# Fitting a minibinder to a Shewanella glutaredoxin domain

How does a small protein hold on to a surface where greasy side chains sit among acids, amides and exposed backbone? It has to cover the hydrophobic groups while replacing the hydrogen bonds that the polar ones make with water. That is the problem this site poses on a glutaredoxin domain-containing protein from an unclassified Shewanella.

Target sequence: MKQGLLLLLIGFCLYKAWQDFGPKPSLPPLYNEPYIAVYGRDSCGHTQRLLQGLKQQGIEPHYLNVDDMNIADSLRARMEKQNIETQRYNLPVVDVNASLTIRPTLASVQDSFLNQ

Starting binder, 65 residues: QQQQQQQQGSPDNEAFARRLRRQFRRMPVRRGKSRRLYRRYARRRARRRGIANIEAFVRLAEALA

In silico complex, binder last:
Amino acid sequence: MKQGLLLLLIGFCLYKAWQDFGPKPSLPPLYNEPYIAVYGRDSCGHTQRLLQGLKQQGIEPHYLNVDDMNIADSLRARMEKQNIETQRYNLPVVDVNASLTIRPTLASVQDSFLNQ
Amino acid sequence: QQQQQQQQGSPDNEAFARRLRRQFRRMPVRRGKSRRLYRRYARRRARRRGIANIEAFVRLAEALA
């Protein structure tokens, strides 16, 4: 009885130390194959320019429209796991193989995609 | 003598290039523009691996694609 409670307390302390000193939890990838997912909306000029730029370079991104509440909620949950502010955020938000960035340049998205 | 046993230097680069082709085929790239993007990918991978003659490797990778 006392040993079990002590082991639970020790386990919790080790978990907290790992949480404080260790790296942030990684996101699960959205897809099993290499990908670029662009979260944005049809009316966002930054979103549309990035999508067009990727397509012109021969890359086929997944477009996730945040006007869909399920997509918006999923993005918010993923950003929260990464401690990214979710009350206000600029679009597009880009996920390259489970790595989120806010309003990246076309060049940086391509670099991240080709560096795998 | 066993002269067909191993091809020096080239077989390692060939195996790497074939592996790059398999990896690149999984990537979401348009079929009509994949050749240009594949050259860029191969060059970056060769540079990261420390291949001495990067342009020769890229030509090898294109030939195997």
């Amino acid at each position: 009885m006392k040993q079990g409670l002590l082991l639970l307390l020790i386990g919790f302390c080790l978990y907290k130390a790992w949480q404080d000193f260790g790296p942030k939890p990684s996101l699960p990838p959205l897809y099993n194959e290499p990908y670029i997912a662009v979260y944005g909306r049809d009316s966002c000029g930054h979103t549309q320019r990035l999508l067009q730029g990727l397509k012109q370079q021969g890359i086929e991104p997944h477009y996730l429209n945040v006007d869909d509440m399920n997509i918006a909620d999923s993005l918010r949950a993923r950003m929260e796991k990464q401690n990214i502010e979710t009350q206000r955020y600029n679009l597009p938000v880009v996920d390259v193989n489970a790595s989120l960035t806010i309003r990246p340049t076309l060049a940086s998205v391509q670099d991240s995609f080709l560096n795998q | 003598q066993q002269q067909q046993q191993q091809q020096q230097g080239s077989p390692d680069n060939e195996a790497f290039a074939r592996r790059l082709r398999r990896q690149f085929r999984r990537m979401p790239v348009r079929r009509g523009k994949s050749r240009r993007l594949y050259r860029r990918y191969a060059r970056r991978r060769a540079r990261r691996r420390g291949i001495a003659n990067i342009e020769a490797f890229v030509r090898l990778a294109e030939a195997l694609a």

All structures and binding outcomes here are computational predictions, and none has been measured. Each design is built from and compared with the reference, the best design so far.

## The loop and its flanking helices

Q: What happens when we swap lysine 33 to alanine in the binder's loop?

A: The design ranks far better and becomes the reference. Lys33 hydrogen-bonds to the target's Gln56 backbone and rests on Gly58, whereas alanine only grazes Gln57 and Gly58. The binder's Arg36 gains a bond to the target's Gln57 backbone, so removing the long lysine may let a neighbour settle in.

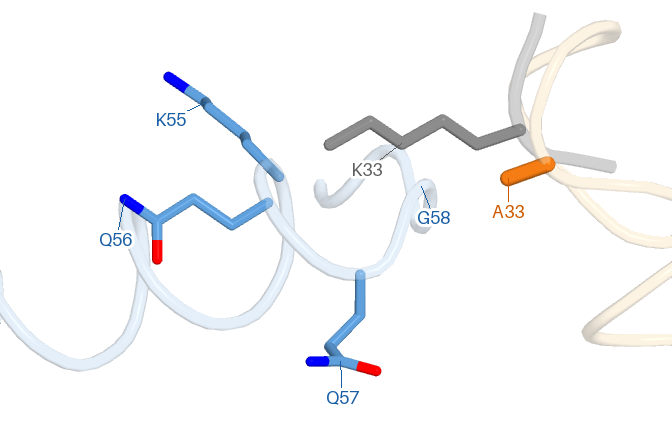
Lysine 33 to alanine near target Lys55, Gln56, Gln57 and Gly58, with the old side chain gray, the new one orange and target residues blue. These views use one predicted model apiece and draw its polar contacts as dashes; the text follows the consensus of the predictions, so the two can differ.

Q: In the same loop, what about valine 29 to arginine?

A: It ranks far worse. Val29 lightly brushes the target's Gly58, Glu60 and Phe113, and with arginine no reliable pose emerges. A long, charged side chain may fit poorly here, even with an acid nearby.

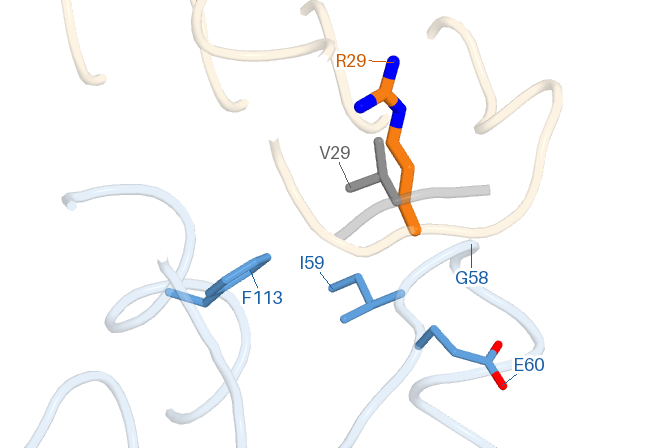
Valine 29 to arginine, with target Gly58, Ile59, Glu60 and Phe113.

Q: How does arginine 26 to tyrosine fare in the binder's first helix?

A: Far worse, with no dependable placement on the target. Arg26 forms a salt bridge with the target's Glu33 and lies against Pro34. Tyrosine could cover a proline, but it has no positive charge to offer the acid.

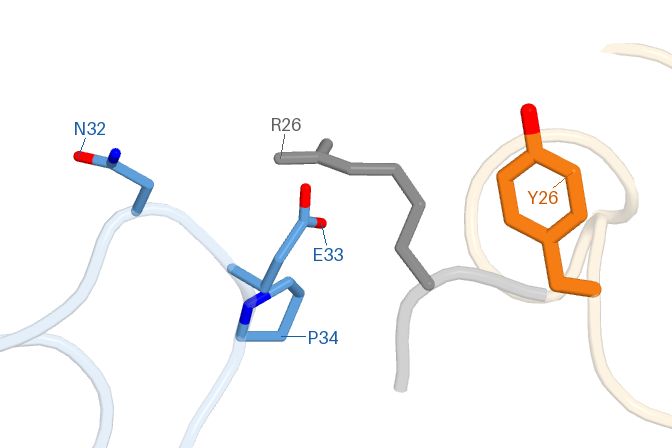
Arginine 26 to tyrosine, overlaid on the earlier pose, with target Asn32, Glu33 and Pro34.

Q: And arginine 36 to leucine, in the second helix?

A: This design ranks worse. Arg36 hydrogen-bonds to the target's Gln57, including its backbone, while leucine finds no lasting contact. The lost bonds may contribute, as may placing a greasy side chain where it has no partner.

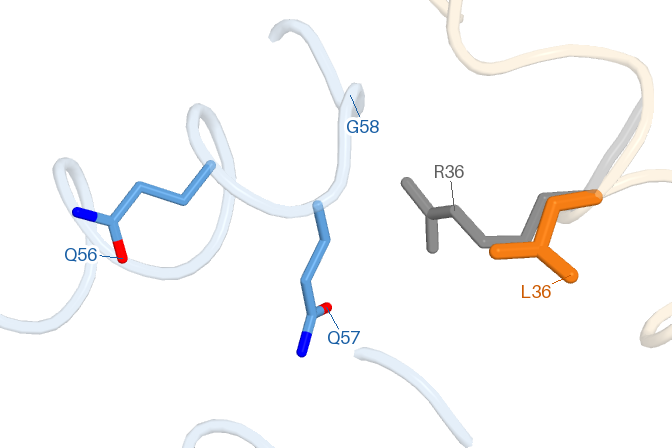
Arginine 36 to leucine beside target Gln56, Gln57 and Gly58.

## Around the target's C-terminus

Q: Further along the second helix, what does arginine 45 to glutamine do?

A: It ranks better and is carried forward. Arg45 lies against the target's Gln116 and bonds to its backbone. Glutamine bonds to the backbone of Leu114, Asn115 and Gln116, and the binder's Arg48 now packs against Asn115. The shorter amide, which both donates and accepts hydrogen bonds, seems well matched to this stretch.

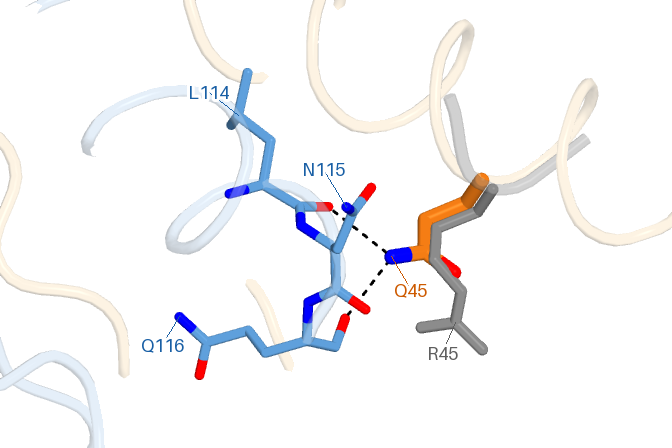
Arginine 45 to glutamine, with target Leu114, Asn115 and Gln116.

Q: Suppose we swap glutamine 23 to asparagine in the first helix?

A: The ranking is about the same, and the reference stays. Neither amide keeps a steady hold on the target, so shortening the side chain appears to matter little.

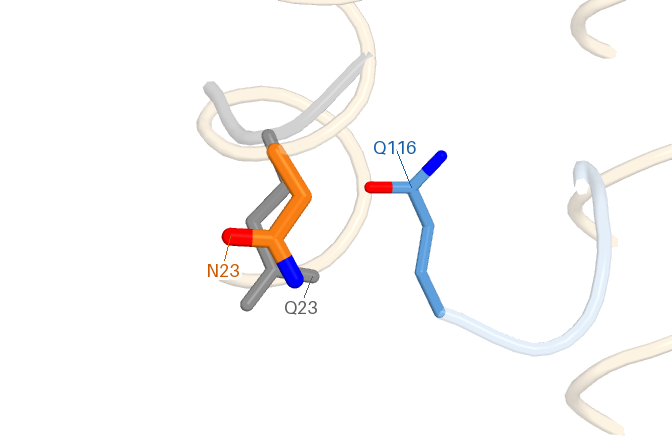
Glutamine 23 to asparagine near target Gln116.

Q: What follows from tyrosine 41 to leucine in the second helix?

A: A far worse ranking. Tyr41 covers the target's Leu114 and hydrogen-bonds to the Gln116 backbone. Leucine packs against Gln110 and Leu114, but has no hydroxyl to make that bond.

The pose also shifts. The binder's Arg26 loses its salt bridge, Met27 trades target Pro34 and Gln116 for Ile59 and Leu114, and Gln23 reaches Leu114. Tyrosine's ring and hydroxyl together probably help fix the binder's position.

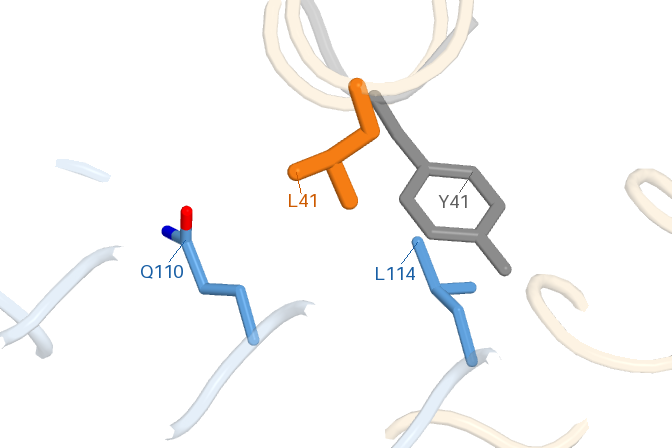
Tyrosine 41 to leucine, with the old binder overlaid on the new pose, beside target Gln110 and Leu114.

## Along the binder's helices

Q: Back in the first helix, how does arginine 26 to tryptophan compare?

A: It ranks far worse, and the model cannot place it with confidence. Like tyrosine, tryptophan cannot reproduce arginine's salt bridge to the target's Glu33. Both results suggest that an aromatic ring near Pro34 is a poor substitute for a flexible, charged side chain.

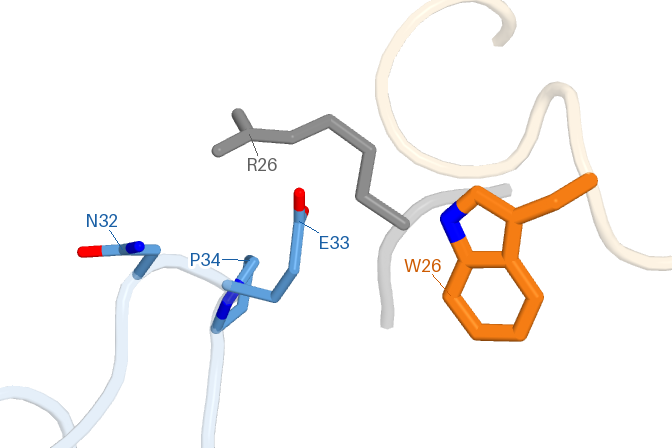
Arginine 26 to tryptophan, overlaid on the earlier pose, with target Asn32, Glu33 and Pro34.

Q: What about alanine 42 to leucine in the second helix?

A: The ranking is far worse. Neither residue steadily touches the target, yet the binder's Tyr41 loses its bond to the target's Gln116 backbone, and Arg44 its bond to Asn115. The added bulk may disturb how the helix sits, although the contacts do not show how.

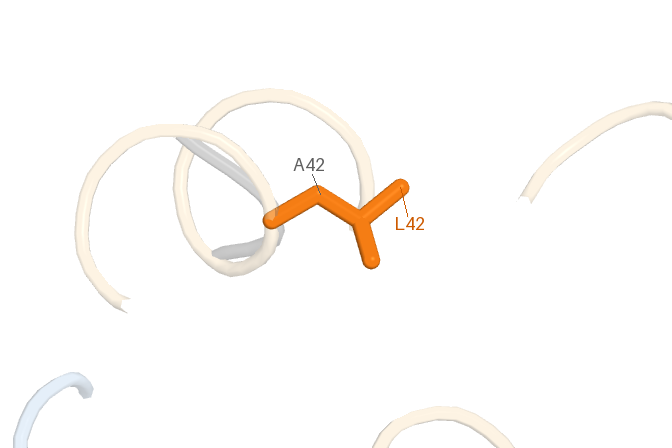
Alanine 42 to leucine, with no target residue close enough to draw.

Q: What if three swaps come together: glutamine 23 to asparagine, arginine 36 to glutamate and arginine 40 to lysine?

A: The combination ranks better, and all three enter the reference. Position 23 still has no steady contact. Glu36 gives up arginine's bond to the target's Gln57 backbone. Lys40 skims target Gln110 and Leu114, as arginine does, but no longer Gln57.

Elsewhere, the binder's Phe24 and Leu37 gain packing against target Phe113, and Pro28 against Ile36. Binder Met27 leaves Pro34, and Gln45 loses its bond to the Asn115 backbone. The added hydrophobic packing may explain the gain, but no single swap can be credited, and the swap at 23 makes little difference alone. Arg36's bond is evidently dispensable here, so its loss may not fully explain the earlier leucine result.

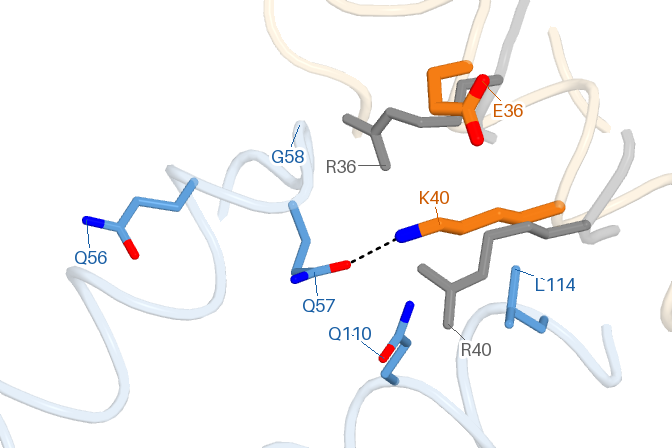
Arginine 40 to lysine and arginine 36 to glutamate, with target Gln56, Gln57, Gly58, Gln110 and Leu114.

Q: How does the first helix take phenylalanine 24 to leucine?

A: The design ranks far worse. Phe24 packs against the target's Phe113, while the leucine version has no trustworthy pose. Leucine is also hydrophobic, so the ring's size and flat face probably matter, whether against the target or within the binder.

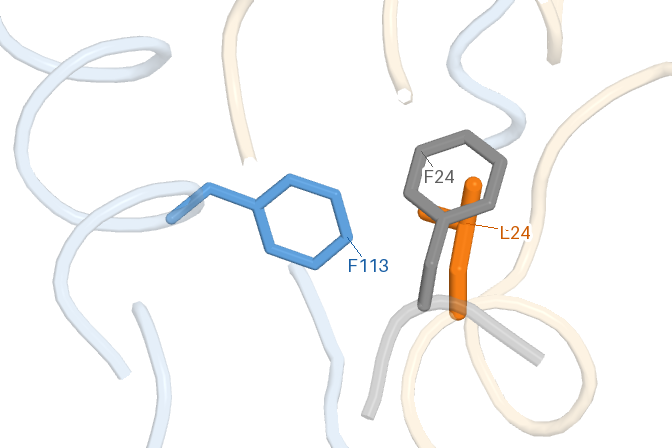
Phenylalanine 24 to leucine beside target Phe113.

Q: And glutamine 45 to histidine in the second helix?

A: Far worse, with the pose left uncertain. Gln45 bonds to the target's backbone at Leu114 and Gln116. Histidine can hydrogen-bond too, but its rigid ring may miss groups that glutamine, and to some extent arginine, can reach.

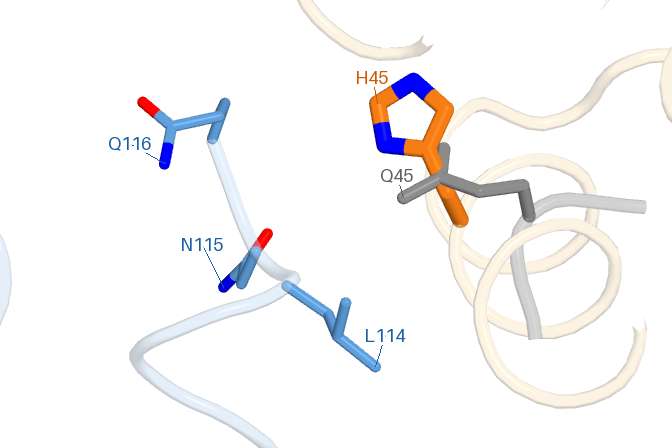
Glutamine 45 to histidine, with target Leu114, Asn115 and Gln116.

## The binder's N-terminal tail

Q: What comes of glutamine 6 to asparagine?

A: The ranking hardly moves, so the reference keeps glutamine. Neither residue has a lasting target contact. The binder's Pro28 loses its packing against target Ile36, which suggests that this contact counts for little by itself.

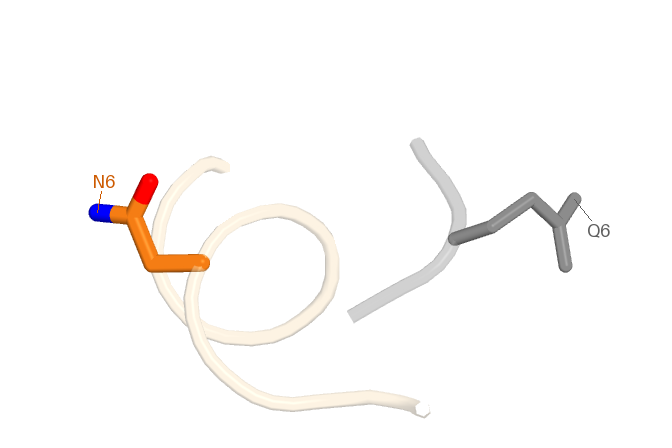
Glutamine 6 to asparagine, with the old binder overlaid on the new pose and no target residue close enough to draw.

## Facing the target's loop and C-terminal helix

Q: In the second helix, what is the effect of leucine 37 to tyrosine?

A: It ranks far worse. Leu37 nestles against the target's Gly58, Ile59 and Phe113, and tyrosine yields no convincing pose. A larger ring with a polar tip probably crowds this hydrophobic spot.

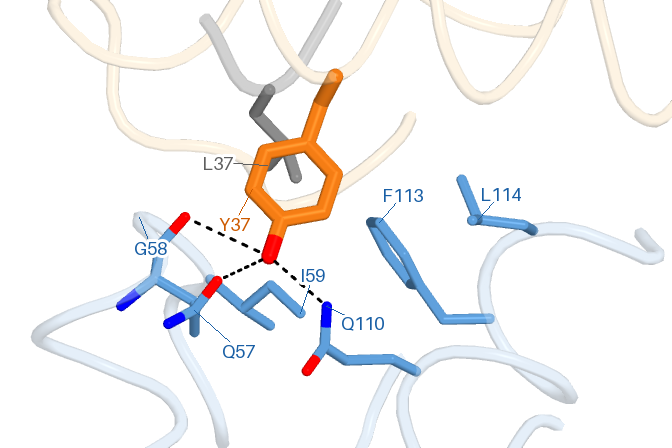
Leucine 37 to tyrosine, with target Gln57, Gly58, Ile59, Gln110, Phe113 and Leu114.

Q: What about arginine 30 to valine in the binder's loop?

A: This swap ranks far worse. Arg30 stretches across the target's Lys55, Gly58, Ile59 and Glu60. It bonds to the Lys55 backbone, pairs its own backbone with Gly58 and forms a salt bridge with Glu60. Valine packs only against Phe113.

The binder's Met27 regains target Pro34, but Arg26 loses it and Pro28 loses Ile36. Valine seemingly lacks the reach and charge needed to hold the loop in place.

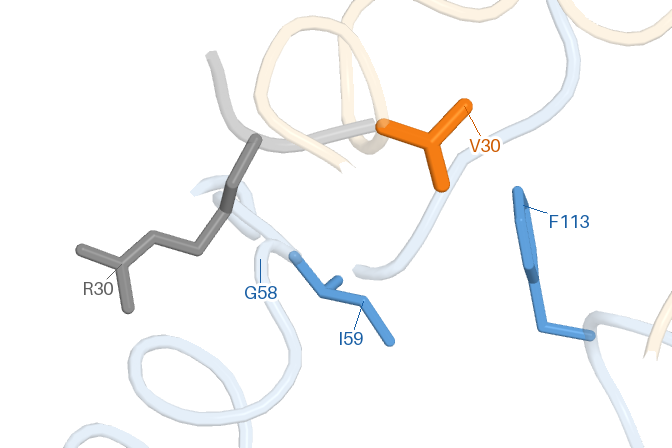
Arginine 30 to valine, with the old binder overlaid on the new pose, beside target Gly58, Ile59 and Phe113.

Q: How does arginine 44 to valine fare in the second helix?

A: It ranks far worse. Arg44 forms a salt bridge with the target's Asp111, bonds to Asn115 and covers Leu114. Valine packs against Leu114 and Asn115 but makes neither polar link. The binder's Phe24, Pro28 and Leu37 also lose target Phe113, Ile36 and Gly58, respectively, so arginine may steady the wider interface.

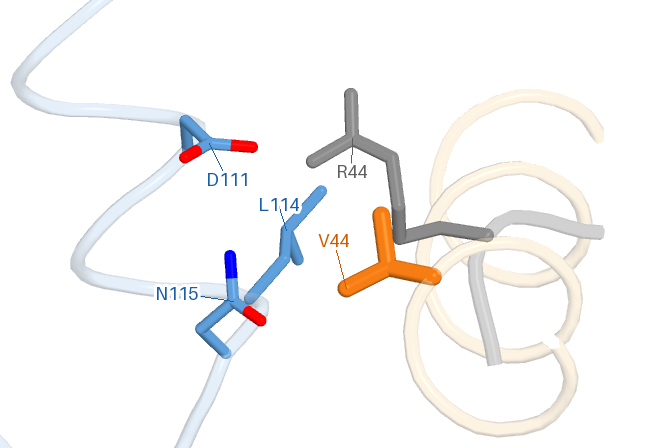
Arginine 44 to valine, with target Asp111, Leu114 and Asn115.

## What this target wants

The best design is the one from the triple swap. It differs from the start at Asn23, Ala33, Glu36, Lys40 and Gln45, ranks far better, and has a confidently predicted interface.

Its sequence: QQQQQQQQGSPDNEAFARRLRRNFRRMPVRRGASRELYRKYARRQARRRGIANIEAFVRLAEALA

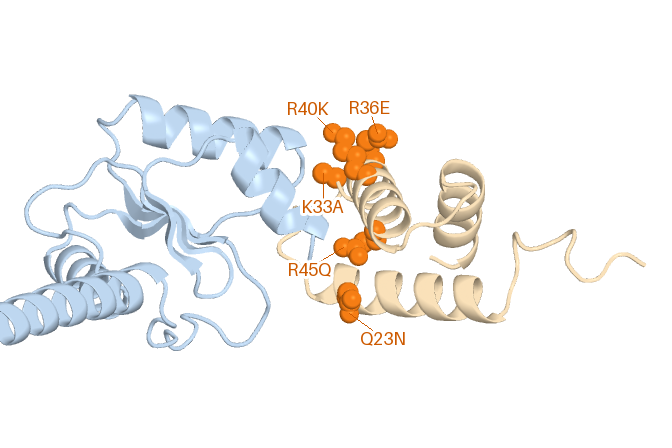
The whole final complex, with the target pale blue, the binder pale orange and side chains that differ from the start as orange spheres.

The predictions favor a fitted hydrophobic centre around the target's Phe113, supplied by the binder's Phe24, Met27, Pro28, Val29 and Leu37. They prefer an aromatic ring at 24, a compact side chain at 29 and leucine at 37. Binder Pro28 and Arg30 also pair backbone to backbone with target Glu60 and Gly58.

Around that centre, they favor binder arginines at 26, 30 and 44, meeting the target's Glu33, Glu60 and Asp111. The target's C-terminal backbone takes hydrogen bonds from binder Tyr41, Gln45 and Arg48, with Tyr41 also covering Leu114. Alanine is the preferred choice tested at binder positions 33 and 42.

The predictions argue against trading these salt bridges for uncharged side chains, adding bulk at 29, 37 or 42, and placing leucine at 24, 36 or 41 or histidine at 45.